Tuning a nanobody against a Micrococcales permease

The target is a permease from Micrococcales, possibly a single domain of it: MFDQAAVRITASTGLTLEFEQSFPYGPDDPYVSGMLVRAVGDHLQVEQRIILSLGSGGLSAFLYGLYDEFRGWAGERTWQSLEDELRVVARHDGHVHLRWEVTNRPYDDDSWTFSTTTHHGAGEDLRRIADAFHALLDTST

The starting nanobody, numbered sequentially along its chain, is: QVQLQESGGGLVQPGGSLRLSCAASGSVSSLALIGWYRQPPGKQREWVATILKDGELIYADSVKGRFAISRDNAKNTVYLQMNDLKPEDTAVYYCNALRRRRYSWGQGTQVTVSS

Predicted complex (target, then binder):
């Protein structure tokens, strides 16, 4: 309940994605960290633990890379978490569109996937999101 | 879950080399990561090196340039080549693997660098 840092992103539909750091194997695990993602809308709640390699598992670096290419790129850029519970697909058509795909137990026959898209200005809006994930995951105590 | 067995430890002089092996009971290409850790005498276990499913290699600063991790998918084995060994490398070396959110650990192999 008290003071947990989180990254929050709201889609145009009003759905909110919230990301919190987690430590599935303790805060002293030297390589594996984690994240808890929550998607909350009027008639929807999704919660999934995400296993990350050290820090953000490359998520913040991926987002900074999109900011570095703010003028645009062809096709899609993709990042995925260590065990594929979270996948981010980015495309650029003057703005950056991030498709967030959340999957439980990705290798099981009965898994589910939830997907939502958020929209961002390619410049400072995207830089701010990258900074937020960096602060949340790459500077953890 | 995945069973892991280390081998290749032993006694070596400072400056020498050893290659550790970690044999897995299943396909190593399906594991999210395979890593090497070590526990020096009287100290906590510490991370050494990791190979990710996509082949990315990551090393602790203390072993960069001296140790090399590699994977042989056909033999379901991961190796740790250790060169320029120092007394502070003396430890029990463990491999581990992450699959479906669970770590599996081997029993360990002793490396002793005499000085």
């Amino acid at each position: 309940m008290f003071d947990q840092a989180a990254v929050r992103i709201t889609a145009s539909t009003g759905l909110t994605l919230e990301f919190e750091q987690s430590f599935p194997y303790g805060p002293d695990d030297p390589y594996v960290s984690g994240m808890l993602v929550r998607a909350v809308g009027d008639h929807l709640q999704v919660e999934q633990r995400i296993i990350l390699s050290l820090g953000s598992g490359g998520l913040s670096a991926f987002l900074y890379g999109l900011y570095d290419e703010f003028r645009g790129w062809a096709g899609e850029r993709t990042w995925q978490s260590l065990e594929d519970e979270l996948r981010v697909v980015a495309r650029h058509d003057g703005h950056v569109h991030l498709r967030w795909e959340v999957t439980n137990r990705p290798y099981d026959d009965d898994s589910w996937t939830f997907s939502t898209t958020t929209h961002h200005g390619a410049g400072e809006d995207l830089r701010r999101i990258a900074d937020a994930f960096h602060a949340l995951l790459d500077t953890s105590t | 879950q995945v069973q892991l067995q280390e081998s290749g430890g032993g006694l070596v002089q400072p400056g020498g080399s050893l290659r550790l092996s970690c044999a897995a009971s299943g396909s190593v290409s399906s594991l999210a990561l395979i890593g090497w850790y070590r526990q020096p005498p009287g100290k906590q276990r510490e991370w050494v090196a990791t190979i990710l499913k996509d082949g990315e290699l990551i090393y602790a600063d203390s072993v960069k340039g001296r140790f090399a991790i590699s994977r042989d998918n056909a033999k379901n084995t991961v190796y740790l080549q250790m060169n320029d060994l120092k007394p502070e490398d003396t430890a029990v070396y463990y491999c581990n693997a992450l699959r479906r959110r669970r770590y599996s650990w081997g029993q360990g192999t002793q490396v002793t660098v005499s000085s």

All structures and effects on binding described here are computed by a model, not measured.

What happens if R101, in the binder's CDR3, becomes tryptophan? R101W ranks lower than the parent, the starting design. The arginine forms a salt bridge with target E85, rests against I51 and hydrogen-bonds to the backbone of R49, while its own backbone bonds to Y25 and E83. The model cannot place the variant reliably, but losing the charge pair is a plausible cost.

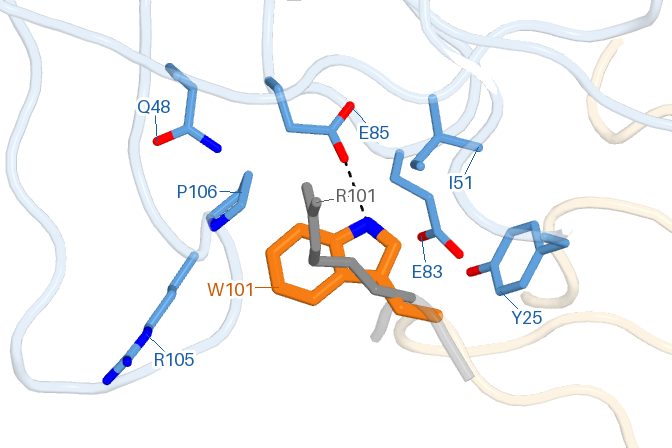
R101W, with the old side chain in gray, the new one in orange, and target residues including Y25, I51, E83 and E85 in blue. These views use one predicted model apiece and draw its polar contacts as dashes; a bond that most other predictions lack is treated as absent in the text.

How does the binder take L33I, which swaps a CDR1 leucine for its isomer? Computed binding drops sharply. The leucine lies against target Y31, and with isoleucine no convincing complex emerges. Branching next to the backbone may disturb the loop or shorten the side chain's reach.

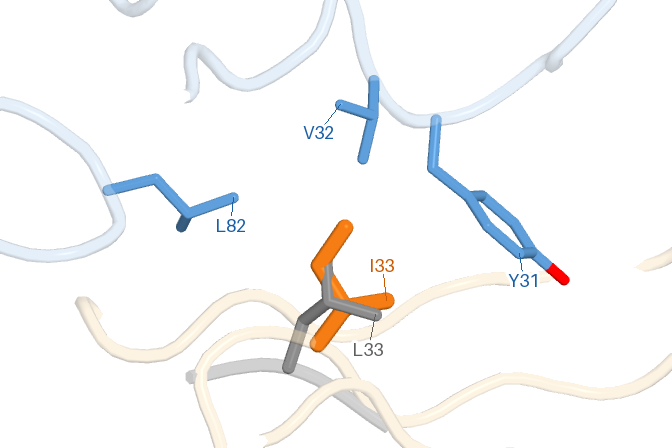
L33I beside target Y31, V32 and L82.

And if L98K puts a lysine into CDR3? The mutation is predicted to be very harmful. The parent's leucine sits against the ring of target Y25, while the variant has no dependable binding position. Although this face of the target is rich in acids, this particular spot probably needs a nonpolar side chain.

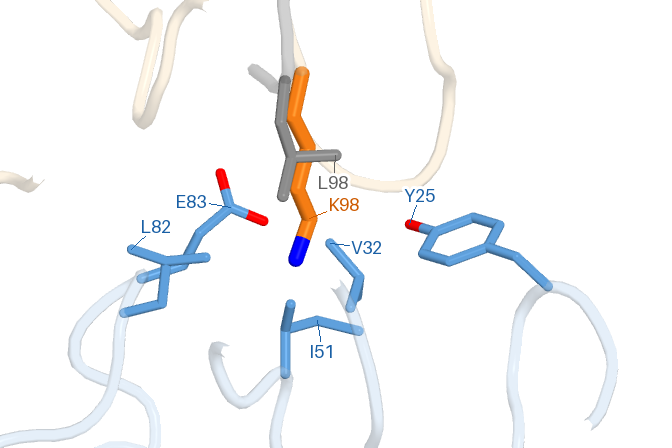
L98K laid onto the parent's pose, with target Y25, V32, I51, L82 and E83.

What does tyrosine do at binder position 101? R101Y is expected to hurt. Tyrosine can donate a hydrogen bond, but it cannot replace the arginine's salt bridge to target E85, and its placement is uncertain. With two aromatic replacements ranking lower, the likely lesson is that a ring is no substitute for a long, positive side chain here.

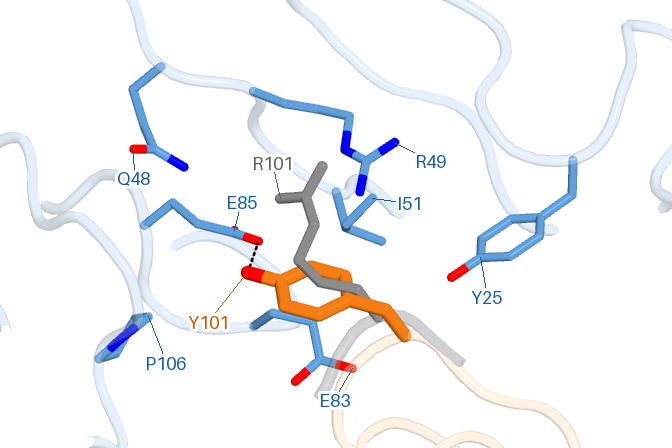
R101Y among target residues including Y25, R49, I51 and E85.

Suppose the binder takes A32M in CDR1 together with K53V in CDR2: which way does it move? It ranks lower. In the parent, A32 nestles against target L82 and E83, and K53 only grazes Y107. The variant yields no trustworthy structure, and the loss cannot be assigned to either mutation.

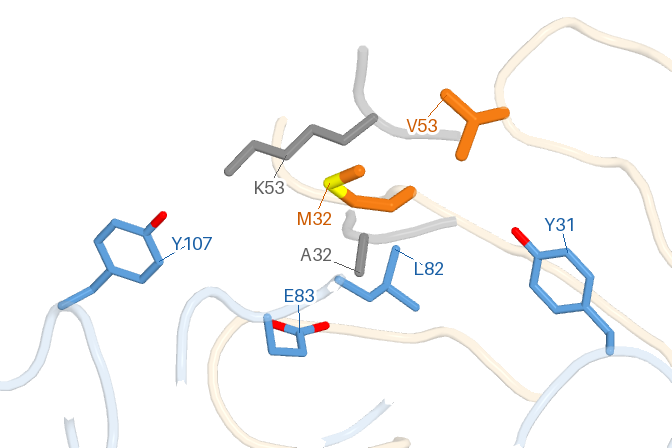
A32M and K53V with target Y31, L82, E83 and Y107.

What about A32Y on its own? By the model, this variant is less likely to bind. Where the binder had only a methyl group against target L82 and E83, it must now fit a whole phenol ring. Crowding is a reasonable inference, though the new contacts cannot be read with confidence.

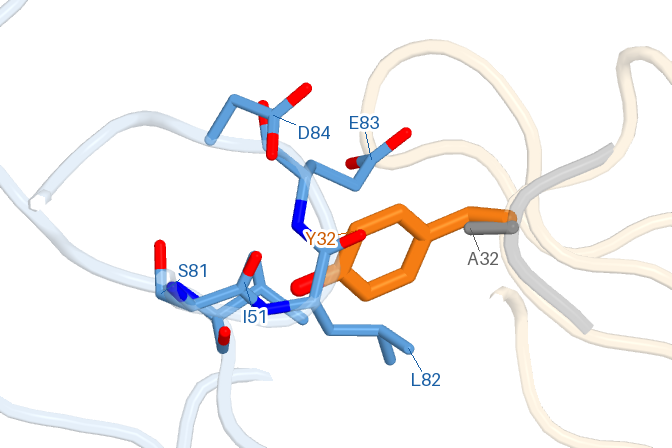
A32Y superposed on the parent's pose, near target S81, L82, E83 and D84.

How does K53T, a single mutation in CDR2, fare? Computed binding goes down. The lysine hardly reaches target Y107, and the threonine variant settles into no clear arrangement, so the contacts do not explain the loss.

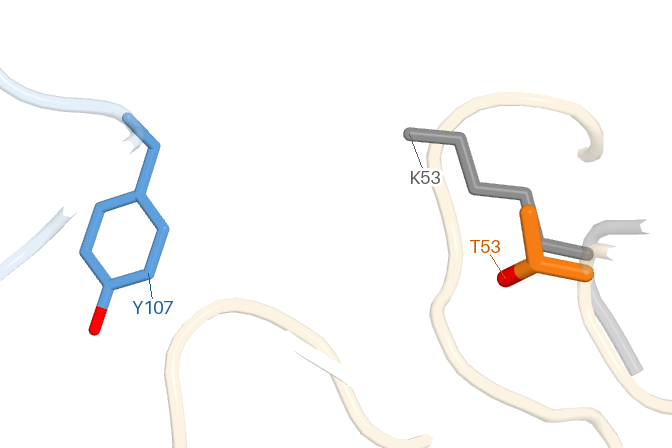
K53T next to target Y107.

What follows when R102S shortens an arginine in CDR3? The mutation is predicted to be harmful. R102 only brushes target Y25, and the model is unsure where the serine variant sits. Direct contacts offer little explanation, although removing positive charge near an acidic surface could play a part.

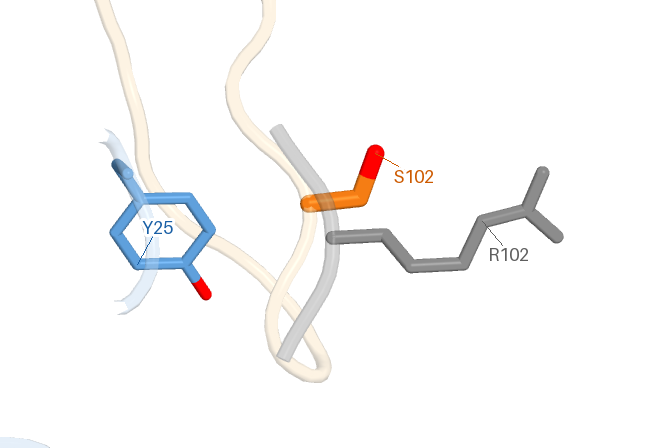
R102S next to target Y25.

Where does tryptophan at binder position 32 leave the design? A32W ranks far below the parent. The alanine's fit against target L82 and E83 gives way to a complex the model cannot resolve. Tryptophan is larger than tyrosine and costs more, which supports the idea that room here is limited.

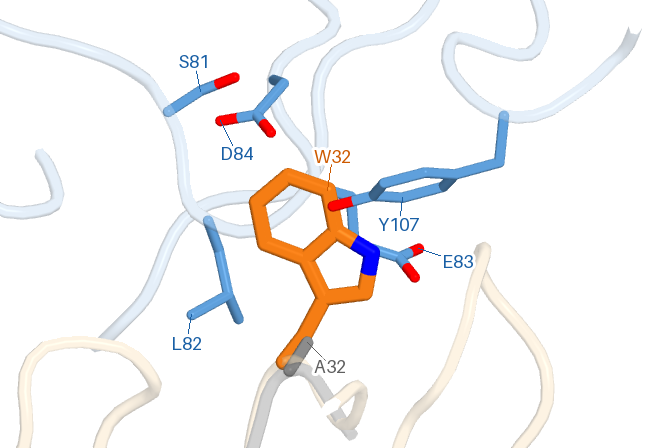
A32W laid onto the parent's pose, with target residues including L82, E83 and Y107.

What if A32K is paired with L52M in CDR2? The pair is expected to hurt. Binder A32 touches target L82 and E83, while L52 skims Y31. A lysine might in principle pair with E83, but no reliable structure shows it doing so. Its length could be the trouble, though the methionine may contribute too.

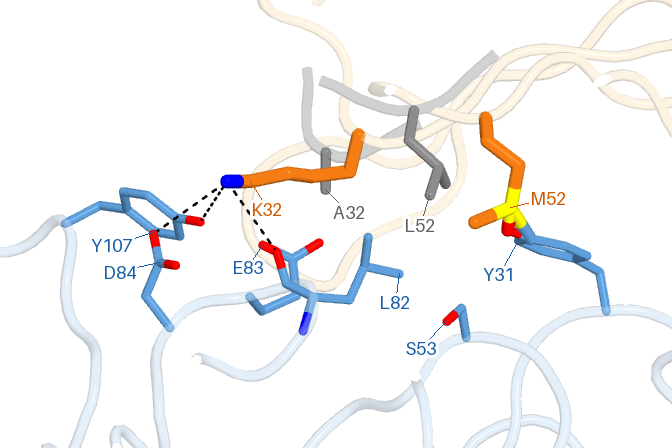
A32K and L52M near target Y31, S53, L82 and E83.

How do K53I and R101D act together? They make the binder less likely to bind, by the model. K53 has only a glancing contact with target Y107, whereas R101 pairs with E85, which an aspartate would tend to repel. Charge reversal is the natural suspect, but the variant's geometry is uncertain, and a mutation at position 53 has already ranked lower alone.

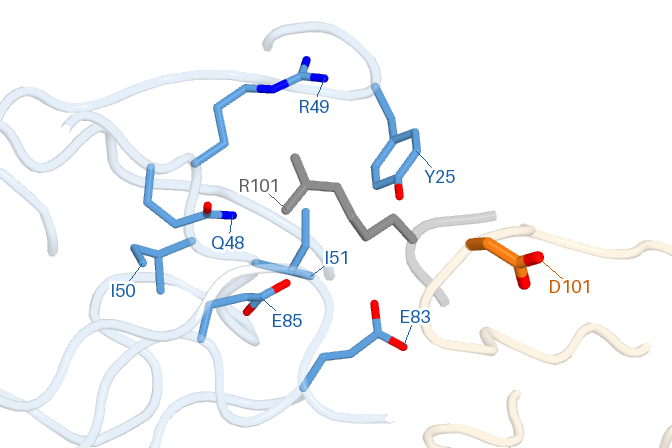
R101D superposed on the parent's pose, with target residues including R49, I51, E83 and E85.

What comes of R99F, which trades a CDR3 arginine for phenylalanine? Computed binding goes up, and this variant replaces the starting design as the parent. Old and new side chains alike scarcely touch target E83, and elsewhere binder T50 loses its contact with target Y31. These contacts do not account for the gain, which might instead come from the shape of the loop.

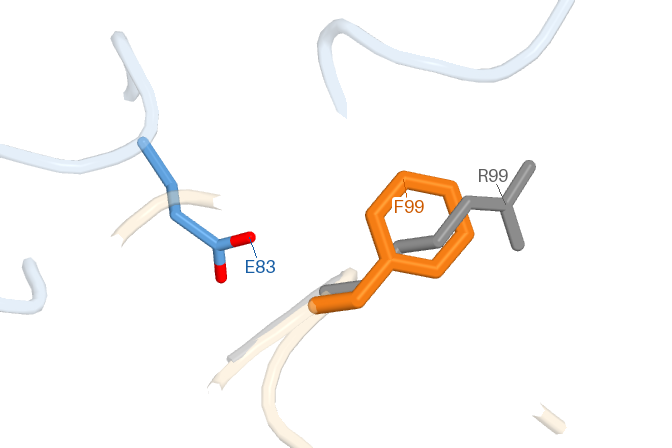
R99F beside target E83.

With F99 in place, what does L33W do? It is predicted to be helpful and is carried forward. In this parent the leucine makes only faint contact with target V32 and L82, whereas tryptophan presses against Y31, V32 and S53. Binder Y37, in the framework, also gains a hydrogen bond to target D29 and packing against D29 and Y31. The broad ring seems to span a surface that neither leucine nor isoleucine can cover.

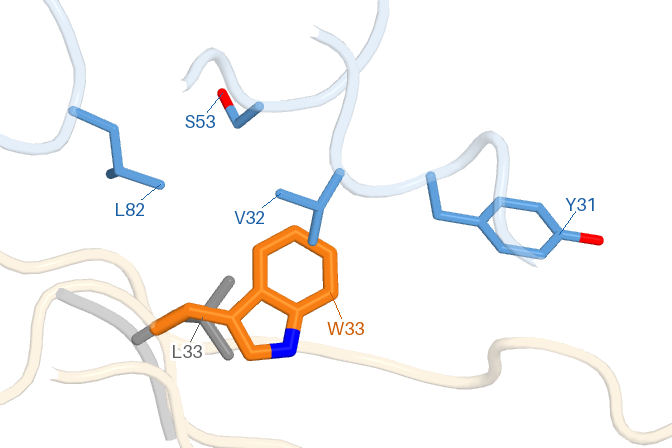
L33W with target Y31, V32, S53 and L82.

Now what if L52N puts an amide into CDR2? The variant ranks much lower. By this stage binder L52 leans on target L82, and with asparagine the model finds no firm docking. The two side chains are similar in size, so the likely cost is exchanging a contact between leucines for a polar group that prefers water.

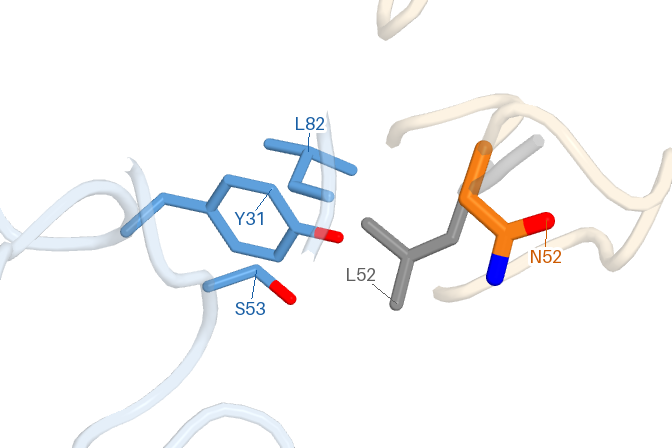
L52N with target Y31, S53 and L82.

How does glutamate do in place of the CDR3 tyrosine? Y103E is expected to hurt badly. The parent's tyrosine lies against target Y25, D29 and V32 and hydrogen-bonds to D29. The variant's contacts are unresolved, but glutamate removes the ring and would bring a negative charge close to that aspartate.

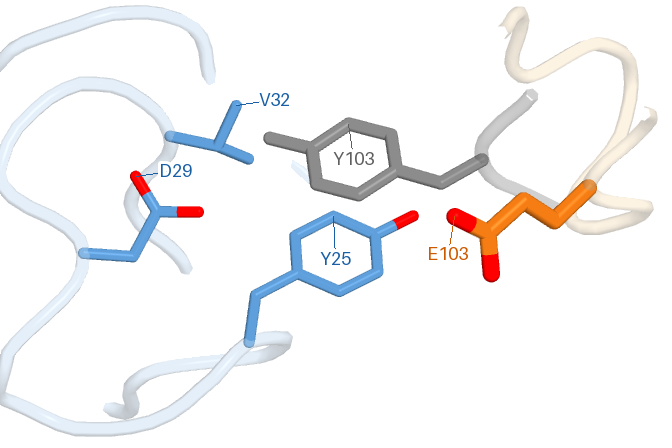
Y103E near target Y25, D29 and V32.

And what of R100Y, in the same loop? Computed binding falls steeply. Binder R100 rests on target Y107 and bonds through its backbone to E83, while the tyrosine variant cannot be placed with confidence. Tyrosine could in principle keep both contacts, so they leave the result unexplained. Arginine's flexibility or charge may matter here.

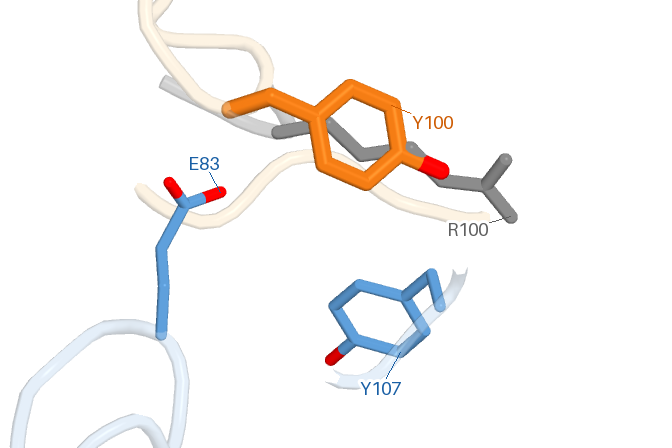
R100Y laid onto the parent's pose, with target E83 and Y107.

What does the swap from leucine to isoleucine do at binder position 98? L98I ranks higher and joins R99F and L33W in the parent. Leucine contacts target Y25 and E83, whereas isoleucine contacts Y25 and V32, and binder W33 meanwhile gives up its contact with target Y31. Trading an acidic neighbor for a nonpolar one probably suits a hydrocarbon side chain, which also fits the poor showing of lysine here.

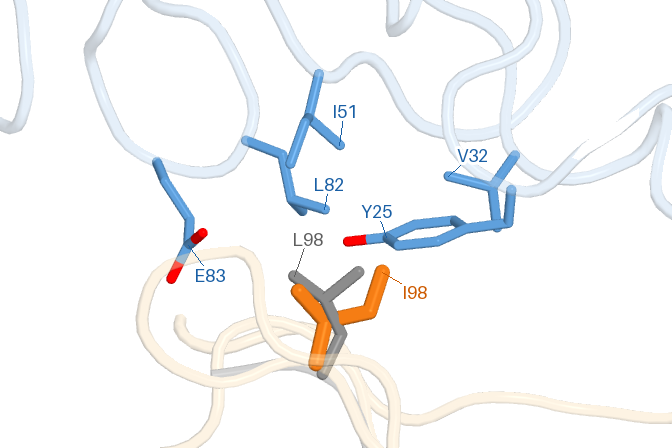
L98I among target Y25, V32, I51, L82 and E83.

What happens when A32S and Y103K arrive together? The variant is more likely to bind, by the model, and both mutations are kept. Serine preserves the alanine's contact with target L82 and turns the one with E83 into a hydrogen bond, while adding little bulk. Lysine loses the tyrosine's contact with target V32 but still lies along Y25 and D29, now forming a salt bridge with D29. Elsewhere, binder W33 reaches target L82, and binder R45 gains a salt bridge to target D28 and a hydrogen bond to its backbone. Both mutations appear to complement nearby acids, but neither can take the credit alone.

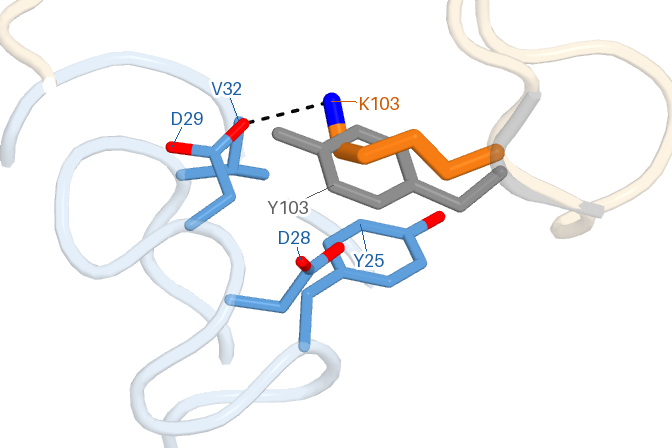
Y103K with target Y25, D28, D29 and V32.

The best design overall carries A32S, L33W, L98I, R99F and Y103K, and it ranks far above the start, with a confidently predicted interface. Its sequence is: QVQLQESGGGLVQPGGSLRLSCAASGSVSSLSWIGWYRQPPGKQREWVATILKDGELIYADSVKGRFAISRDNAKNTVYLQMNDLKPEDTAVYYCNAIFRRRKSWGQGTQVTVSS

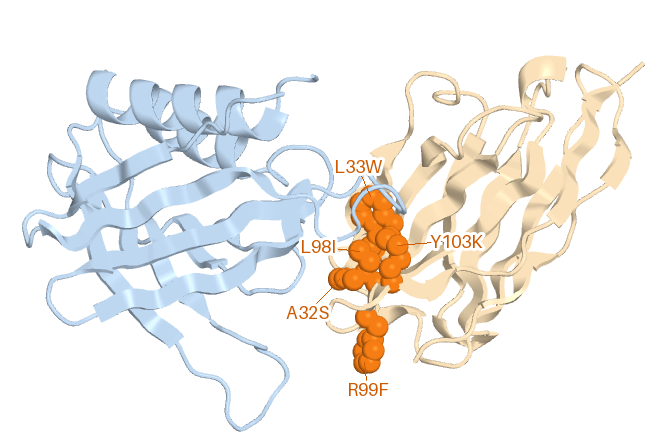
The whole final complex, with the target in pale blue, the binder in pale orange and the side chains that differ from the start as orange spheres.

So what does this target want from a binder? The predictions favor positive side chains placed opposite its acids: binder R101 with target E85, K103 with D29, K53 with D84 and R45 with D28. CDR3 carries much of the interface, with the backbones of R100 and R101 bonding to target E83, and the model prefers to keep the arginines at 100 through 102. Position 99 does better with phenylalanine, for reasons the contacts leave open.

Among these charges, the predictions favor nonpolar side chains of particular shapes. Binder position 33 suits a broad tryptophan over target V32, S53, L54 and L82, and position 98 suits isoleucine against Y25 and V32. Position 32 seems to need something small, such as alanine or serine, beside target L82 and E83. Binder Y37 and W105 add hydrogen bonds to target D29 and D28, respectively, while binder W47 and I58 cover target L54.

The predictions argue against bulk at binder position 32, isoleucine at 33, asparagine at 52, threonine at 53, lysine at 98, aromatic rings at 100 or 101, and an acid at 103 or, less certainly, at 101. They also favor judging each substitution by its surroundings, since the same change from leucine to isoleucine is expected to hurt greatly at 33 and to help at 98.